# Shaping a minibinder against a PIN domain protein

A lone tyrosine stood among the histidines, charged side chains and hydrophobic residues of the binding site, offering a partner both a ring to lean on and a hydroxyl for hydrogen bonding. It belonged to the target, a PIN domain-containing protein from Candidatus Desantisbacteria. The partner was a helical minibinder of 92 residues. All structures and outcomes described here were computed, so they are plausible predictions that no experiment has checked.

Target sequence: MLVIDTDVLSIHHIFTGDKRYKKNKEFLSMVKTKESYTTIFNLLELCGILATVGDKKQVEELYRMYFASEEIKLLLPSTIDKVSNISWSEISEEMLEIIKRGTRFGDASILWICEEHDVKYFITWNIRHYEGKTSIQCFTPEQFLNNTKGLKR

Starting binder: GEEQFSEEYKEAMKEMLELLKEYQDGMSREEFQRIASAYIENNPAAKNLASLSYSSLKSIFTAFGFDDDDDFDKSDLFSLYIQISAAARRLQ

The two are predicted to dock like this:
């Protein structure tokens, strides 16, 4: 299971003139046939970015696009699927433990979902945000491409 | 007729997809916006495409058969939508 960070998606959908676009696109094309995901918090962050440069209809369409996506799937907290009462104090305490590692709220919310699933790789251009903050193996899109090519015999 | 309008929309979408590819390949943002805005200003089909919802734009993309073309990737369609809307707003 591979999880894709907001910055990868924002280059793909919004900032397509970024100098990293070609490597970003190459990465997304390579993982197209894999079990690739983004979290609900990544999607909401992406929607927030679009809201500053687009209109509310475009924001809603982006949101709906990911709920219908077959290529990049949404990863939700597994506790949401339970019918038991979910305590905000329990959720906030779990997020607080991640924040105490030195992560900001946005990064902590993403890790909170990722660490309860069998996430093998987390892909982000902002690798410094997660370095030393999680046991999940993190790569930039470029690093992931190079690592996969380097695995040949 | 209807066939003529369909061909005008198909050509306009093709031109904007090709321009988007040039932007993705390193054309400057300023140059892309200038060319896209000029095209939209002078082409009624392009102007109409720039006003569509994403769902309408996606339907037209599929109807014209662009989704399987190696030159055009359906995953780029949302970025096309964002960029042509921005170029149309630049005319204001």
């Amino acid at each position: 299971m591979l999880v894709i960070d907001t910055d990868v998606l924002s280059i793909h959908h919004i900032f397509t003139g970024d100098k990293r676009y070609k490597k970003n696109k190459e990465f997304l094309s390579m993982v197209k046939t894999k079990e690739s995901y983004t979290t609900i918090f990544n999607l909401l962050e992406l929607c927030g970015i679009l809201a500053t440069v687009g209109d509310k209809k475009q924001v809603e369409e982006l949101y709906r696009m990911y709920f219908a996506s077959e290529e990049i799937k949404l990863l939700l907290p597994s506790t949401i699927d339970k019918v038991s009462n979910i305590s905000w104090s329990e959720i906030s305490e779990e997020m607080l433990e991640i924040i105490k590692r030195g992560t900001r709220f946005g990064d902590a919310s993403i890790l909170w979902i990722c660490e309860e699933h069998d996430v093998k790789y987390f892909i982000t251009w902002n690798i410094r945000h997660y370095e030393g903050k999680t046991s999940i193996q993190c790569f930039t899109p470029e690093q992931f491409l190079n690592n996969t090519k380097g695995l040949k015999r | 007729g209807e066939e003529q309008f369909s061909e005008e929309y198909k050509e306009a979408m093709k031109e904007m997809l090709e321009l988007l590819k040039e932007y993705q390949d390193g054309m400057s943002r300023e140059e892309f916006q200038r060319i896209a805005s000029a095209y939209i200003e002078n082409n009624p089909a392009a102007k109409n495409l720039a006003s569509l919802s994403y769902s309408s734009l996606k339907s037209i993309f599929t109807a014209f058969g662009f989704d399987d073309d190696d030159d055009f990737d359906k995953s780029d369609l949302f970025s096309l939508y964002i960029q042509i809307s921005a170029a149309a707003r630049r005319l204001q």

The binder's fifth helix supplied most of the starting interface. Its F78 and I82 met a patch around target L50, while its Y81 and S85 hydrogen-bonded to target E61 and Q58, respectively. Elsewhere, binder Q24, D73 and D76 engaged the target's tyrosine, Y21, and its neighbour K25. Each variant was made from the running best, initially this design, and every change was to the binder.

## Q24->K + Y54->F

With Q24->K + Y54->F, the predicted association with the target deteriorated sharply. Binder Q24, in the first helix, had rested against target Y21 and hydrogen-bonded to it. Binder Y54, in the fourth, had lain against target E61 and M65, with a backbone hydrogen bond to E61.

The variant could not be placed reliably on the target. Phenylalanine retains the ring and backbone, which casts some suspicion on the lysine, a positive charge brought near target K22 and K25, but neither change was tested alone.

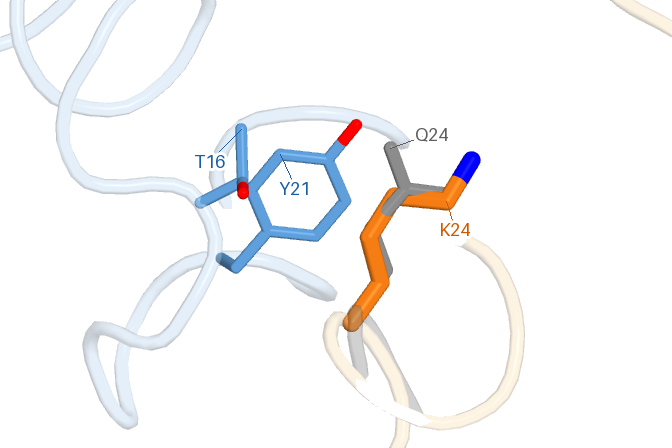
Q24->K near target T16 and Y21, with the old side chain in gray, the new one in orange and target residues in blue. These views use one predicted model apiece and draw its polar contacts as dashes; the text counts only contacts that most of the models share.

## I82->Q

Relative to the running best, I82->Q made the design a far poorer predicted binder. In the fifth helix, I82 had nestled against target L50 and Q58, whereas the glutamine variant had no dependable bound arrangement. An amide pressed against leucine gives up water without gaining a hydrogen-bond partner, which probably explained the loss.

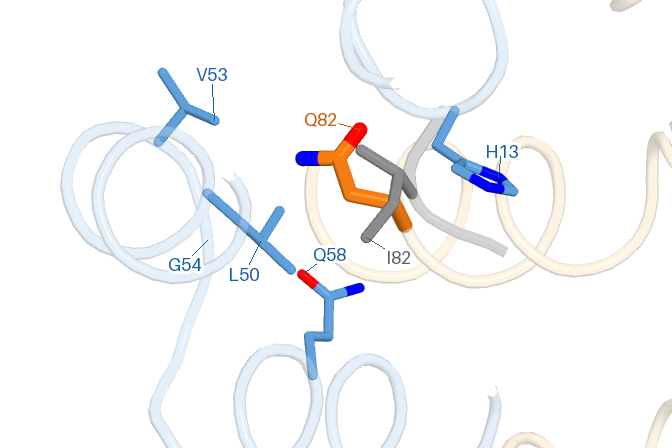
I82->Q among target H13, L50, V53, G54 and Q58.

## Y23->E

The modelled grip of the Y23->E variant loosened greatly. The first-helix tyrosine had covered target G17, and with glutamate the binder's position became uncertain. Glycine leaves its backbone accessible to a flat ring, and a shorter, charged side chain was presumably a poor cover for that loop.

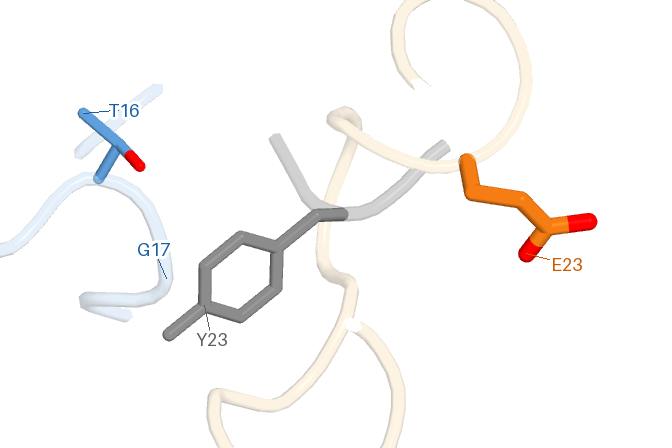
Y23->E beside target T16 and G17, with the variant laid onto the earlier design's pose.

## S53->P + Y81->S

With S53->P + Y81->S, the predicted association seemed to hold. Binder loop position 53 only grazed target K57 and E61 with either side chain. Binder Y81 had leaned on target Q58 and E61 and hydrogen-bonded to E61, while serine merely brushed Q58. Binder R89 also lost its hydrogen bond to the backbone of target V53.

That these losses cost so little suggested that the ring at 81 was dispensable, although the proline could have compensated. Neither change was kept.

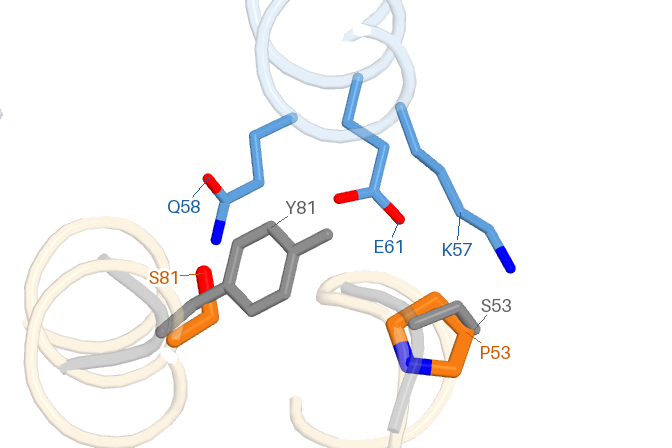
S53->P + Y81->S with target K57, Q58 and E61.

## D76->L + S85->Y

Compared with the running best, D76->L + S85->Y gave a much poorer binder in the prediction. Binder D76 had formed a hydrogen bond with target Y21 and a salt bridge with target K25, and binder S85 had hydrogen-bonded to target Q58.

No trustworthy complex emerged. Leucine can make neither of the aspartate's bonds, and tyrosine needs far more room than serine, so either fifth-helix change could have been responsible.

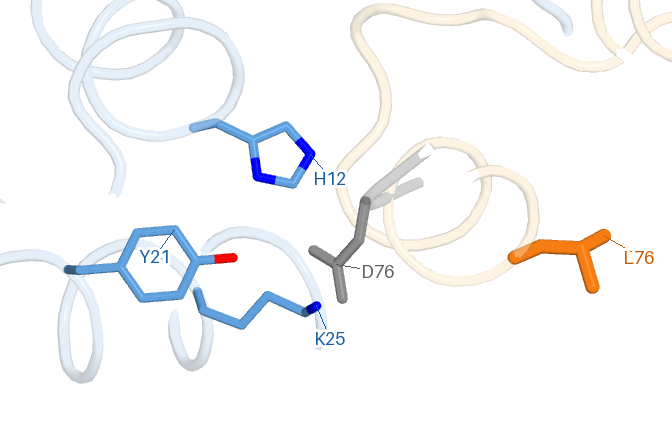
D76->L near target H12, Y21 and K25, superimposed on the earlier design's pose.

## D73->P + Y81->E + I82->A + S85->P

The computed grip of the D73->P + Y81->E + I82->A + S85->P variant loosened severely, leaving its contacts undefined. Several causes were plausible. Binder loop residue 73 lost the charge that had paired with target K25, position 81 brought an acid toward target E61, and alanine at 82 offered little surface to target L50. Proline at 85 removed a hydrogen-bond partner of target Q58 and may also have distorted the fifth helix.

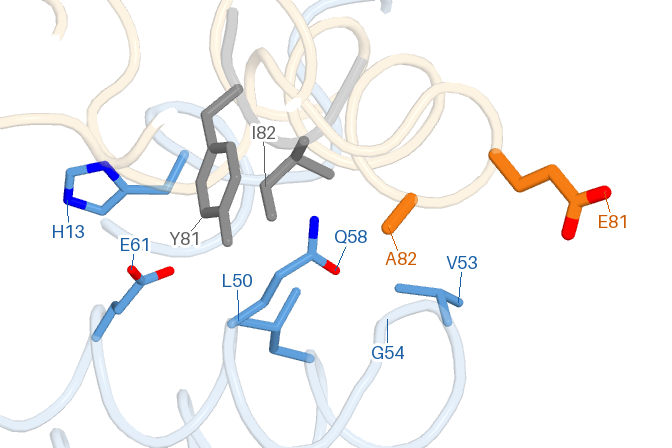
Y81->E + I82->A with target H13, L50, V53, G54, Q58 and E61, laid onto the earlier design's pose.

## I82->E

With I82->E, the modelled association deteriorated steeply. The isoleucine's contacts with target L50 and Q58 gave way to no clear binding geometry. Since neutral glutamine had also fared badly, the likely problem was polarity or shape beside the target's leucine, rather than charge alone.

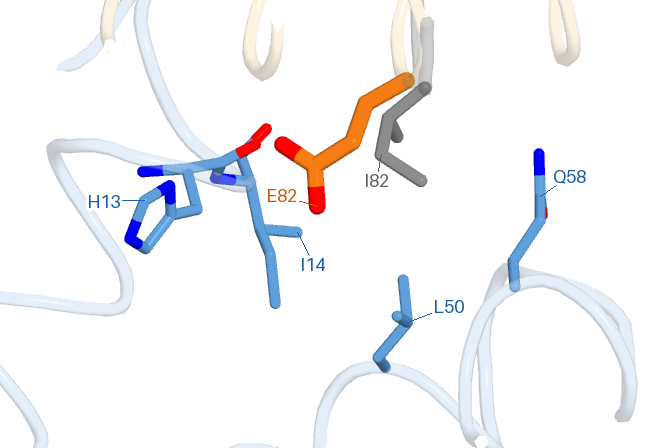
I82->E near target H13, I14, L50 and Q58, overlaid on the earlier design's pose.

## S53->T + S75->A + S79->N + Q83->K

Relative to the running best, S53->T + S75->A + S79->N + Q83->K made the design a poorer predicted binder. Binder S53 had only skimmed the target, but the other residues had lined up along target H12, H13 and I14. The backbone of binder S75 had bonded to the first, S79 had rested on the second, and Q83 had bonded to the backbone of the third.

The new contacts could not be assigned with confidence. Extra bulk at 79 or charge at 83 may have upset this row. The starting design remained the running best.

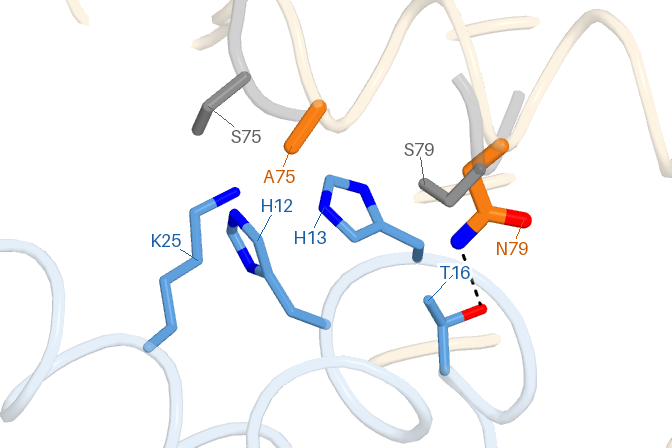
S75->A + S79->N with target H12, H13, T16 and K25.

## D25->N + Q33->E + I82->V + Q83->N

The predicted grip of the D25->N + Q33->E + I82->V + Q83->N variant tightened. Binder V82 stayed against target L50 but no longer leaned on target Q58, which gained a hydrogen bond to the backbone of binder Y81. Binder N83 preserved the bond to the backbone of target I14. Binder position 25 still only grazed target K22, and position 33, in the second helix, had no lasting contact in either form.

Valine may have kept the hydrophobic contact while making room for target Q58, but no single change could be credited. All four were carried forward.

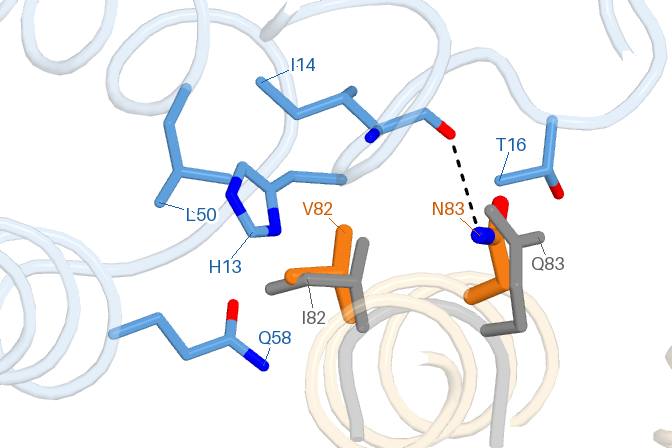
I82->V + Q83->N among target H13, I14, T16, L50 and Q58.

## Y81->N

With Y81->N, the computed association improved. Asparagine gave up the ring's packing and its bond to target E61, kept the backbone bond to target Q58, and added a side-chain bond to that glutamine. Elsewhere, binder Y23 reached target T16, binder S53 settled against target K57, and the backbone of binder S55 bonded to target E61.

A compact side chain perhaps let the surfaces approach more closely, with the amide supplying a bond that serine had not made. This variant became the running best.

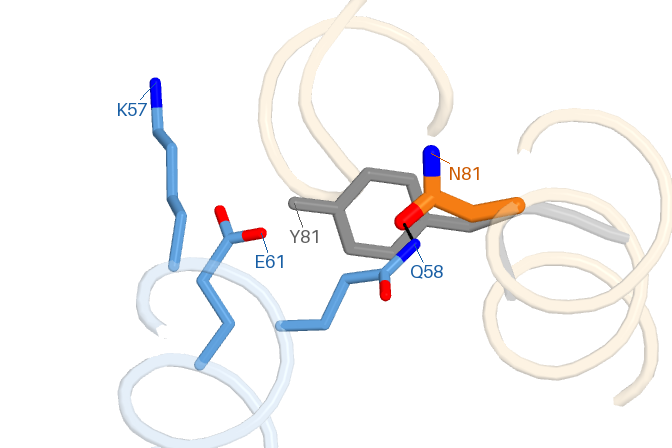
Y81->N beside target K57, Q58 and E61.

## F72->Y + A87->V

Against the running best, F72->Y + A87->V produced a better predicted binder. Neither binder position, 72 in a loop or 87 in the fifth helix, touched the target consistently before or after, so the contacts did not explain the gain. An effect on the binder's own fold was possible. Both changes were kept.

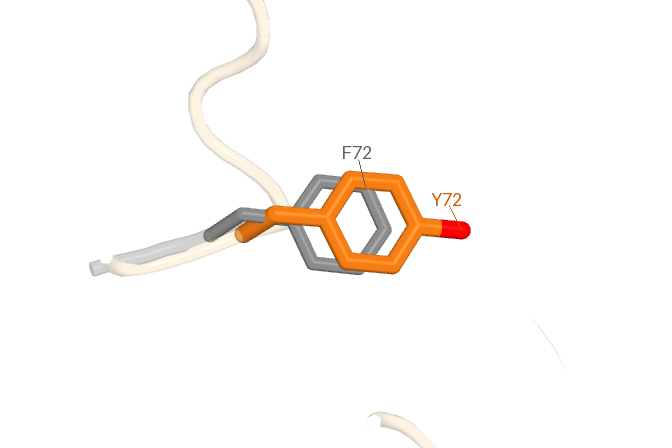
F72->Y, with no target residue close enough to be drawn.

## L20->S + Y23->S + S55->N + F78->T

The modelled grip of the L20->S + Y23->S + S55->N + F78->T variant loosened drastically. Binder F78 had sat among target H13, L50, L62 and M65, and binder Y23 had covered target T16 and G17. Binder S55 had hydrogen-bonded to target E61, while binder L20 had scarcely reached target T16.

The variant found no convincing placement. Replacing two aromatic rings with small polar groups probably removed much of the packing, though the share due to position 78 was not isolated.

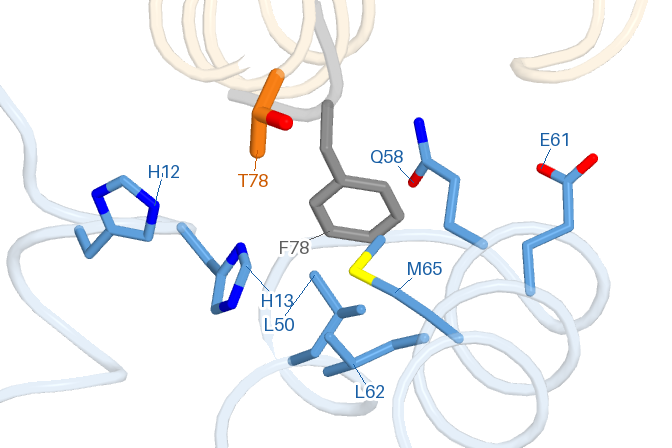
F78->T amid target H12, H13, L50, Q58, E61, L62 and M65, laid onto the earlier design's pose.

## E3->K

With E3->K, the predicted association appeared to hold. Neither side chain, near the start of the binder's first helix, made steady contact with the target, which probably explained why reversing the charge mattered little. The change was not adopted.

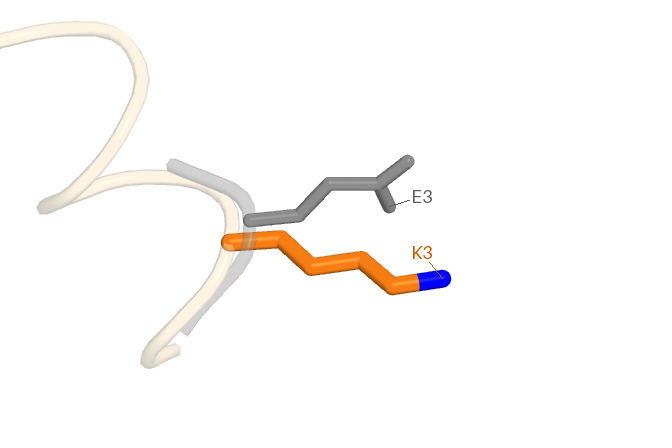
E3->K, with no target residue within drawing range.

## S6->T + S37->A

Relative to the running best, S6->T + S37->A gave an equivalent binder in the prediction. These mild changes in the first and second helices involved no persistent target contact before or after. The running best stayed as it was.

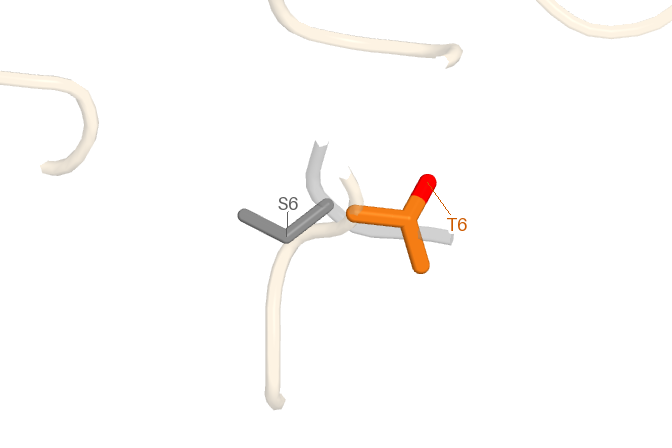
S6->T, with no target residue near enough to show.

## E8->G + L52->M

The computed grip of the E8->G + L52->M variant neither tightened nor loosened appreciably. Neither position, in the first helix or the loop, engaged the target steadily in either form. Nevertheless, binder Y54 and S55 lost their hydrogen bonds to target E61, which suggested that those bonds were not essential. The changes were left behind.

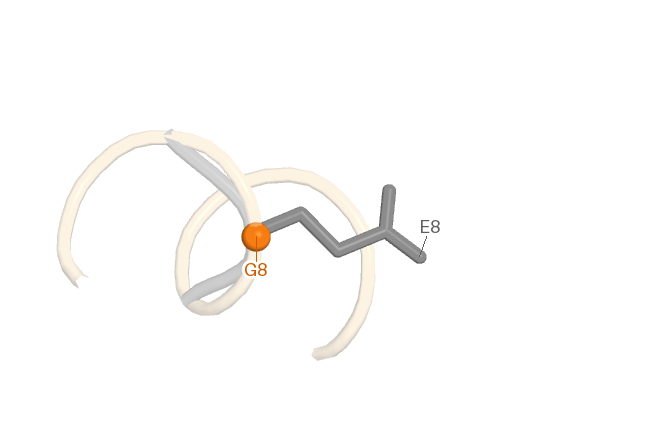
E8->G, too far from the target for any of its residues to be drawn.

## K10->R

With K10->R, the modelled association seemed to hold. The change conserved a positive charge in the first helix, and neither side chain had a lasting partner on the target. It was not carried forward.

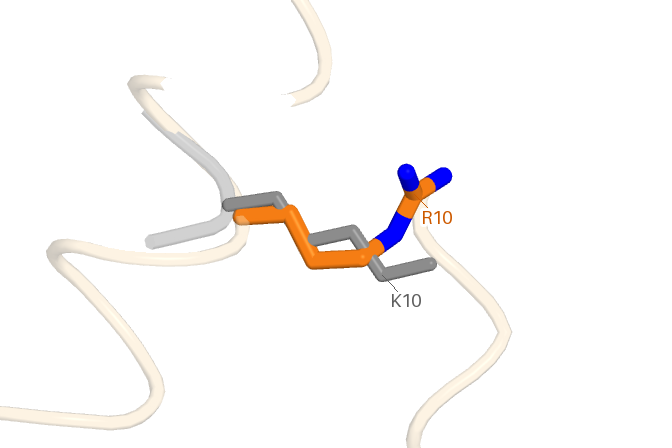
K10->R, with no target residue close enough to appear.

## The resulting design

The best design overall carried D25->N + Q33->E + F72->Y + Y81->N + I82->V + Q83->N + A87->V. It was predicted to bind far better than the starting design, and its interface was modelled with confidence.

Final binder: GEEQFSEEYKEAMKEMLELLKEYQNGMSREEFERIASAYIENNPAAKNLASLSYSSLKSIFTAFGFDDDDDYDKSDLFSLNVNISAVARRLQ

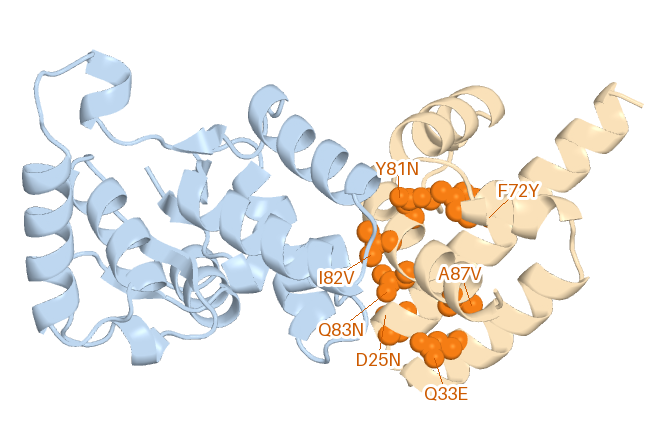
The whole final complex, with the target in pale blue, the binder in pale orange and side chains that differ from the start as orange spheres.

## What this target wanted from a binder

The predictions favored a hydrophobic centre on the binder's fifth helix, with aromatic F78 against target H13, L50, L62 and M65, and a branched nonpolar residue at 82 against target L50. Compact polar side chains surrounded it, with binder N81 and S85 bonding to target Q58 and binder N83 to the backbone of target I14. Binder S79 rested on target H13, and binder R89 reached target V53 and G54 and paired with target D55.

Beyond the centre, the favored design kept rings at binder 23 and 54, the first over target T16 and G17 and the second against target E61 and M65. Binder Q24 and D76 held target Y21, while binder D73 and D76 answered the charge of target K25. Binder Y72 and V87 helped as a pair, without steady contact.

The clearest evidence came from single changes, which favored asparagine over tyrosine at 81 and argued against glutamine or glutamate at 82 and glutamate at 23. More tentatively, the combined changes argued against shrinking F78, removing the acids that faced target K25, placing lysine at 24 or 83, or putting proline or a bulky ring at 85.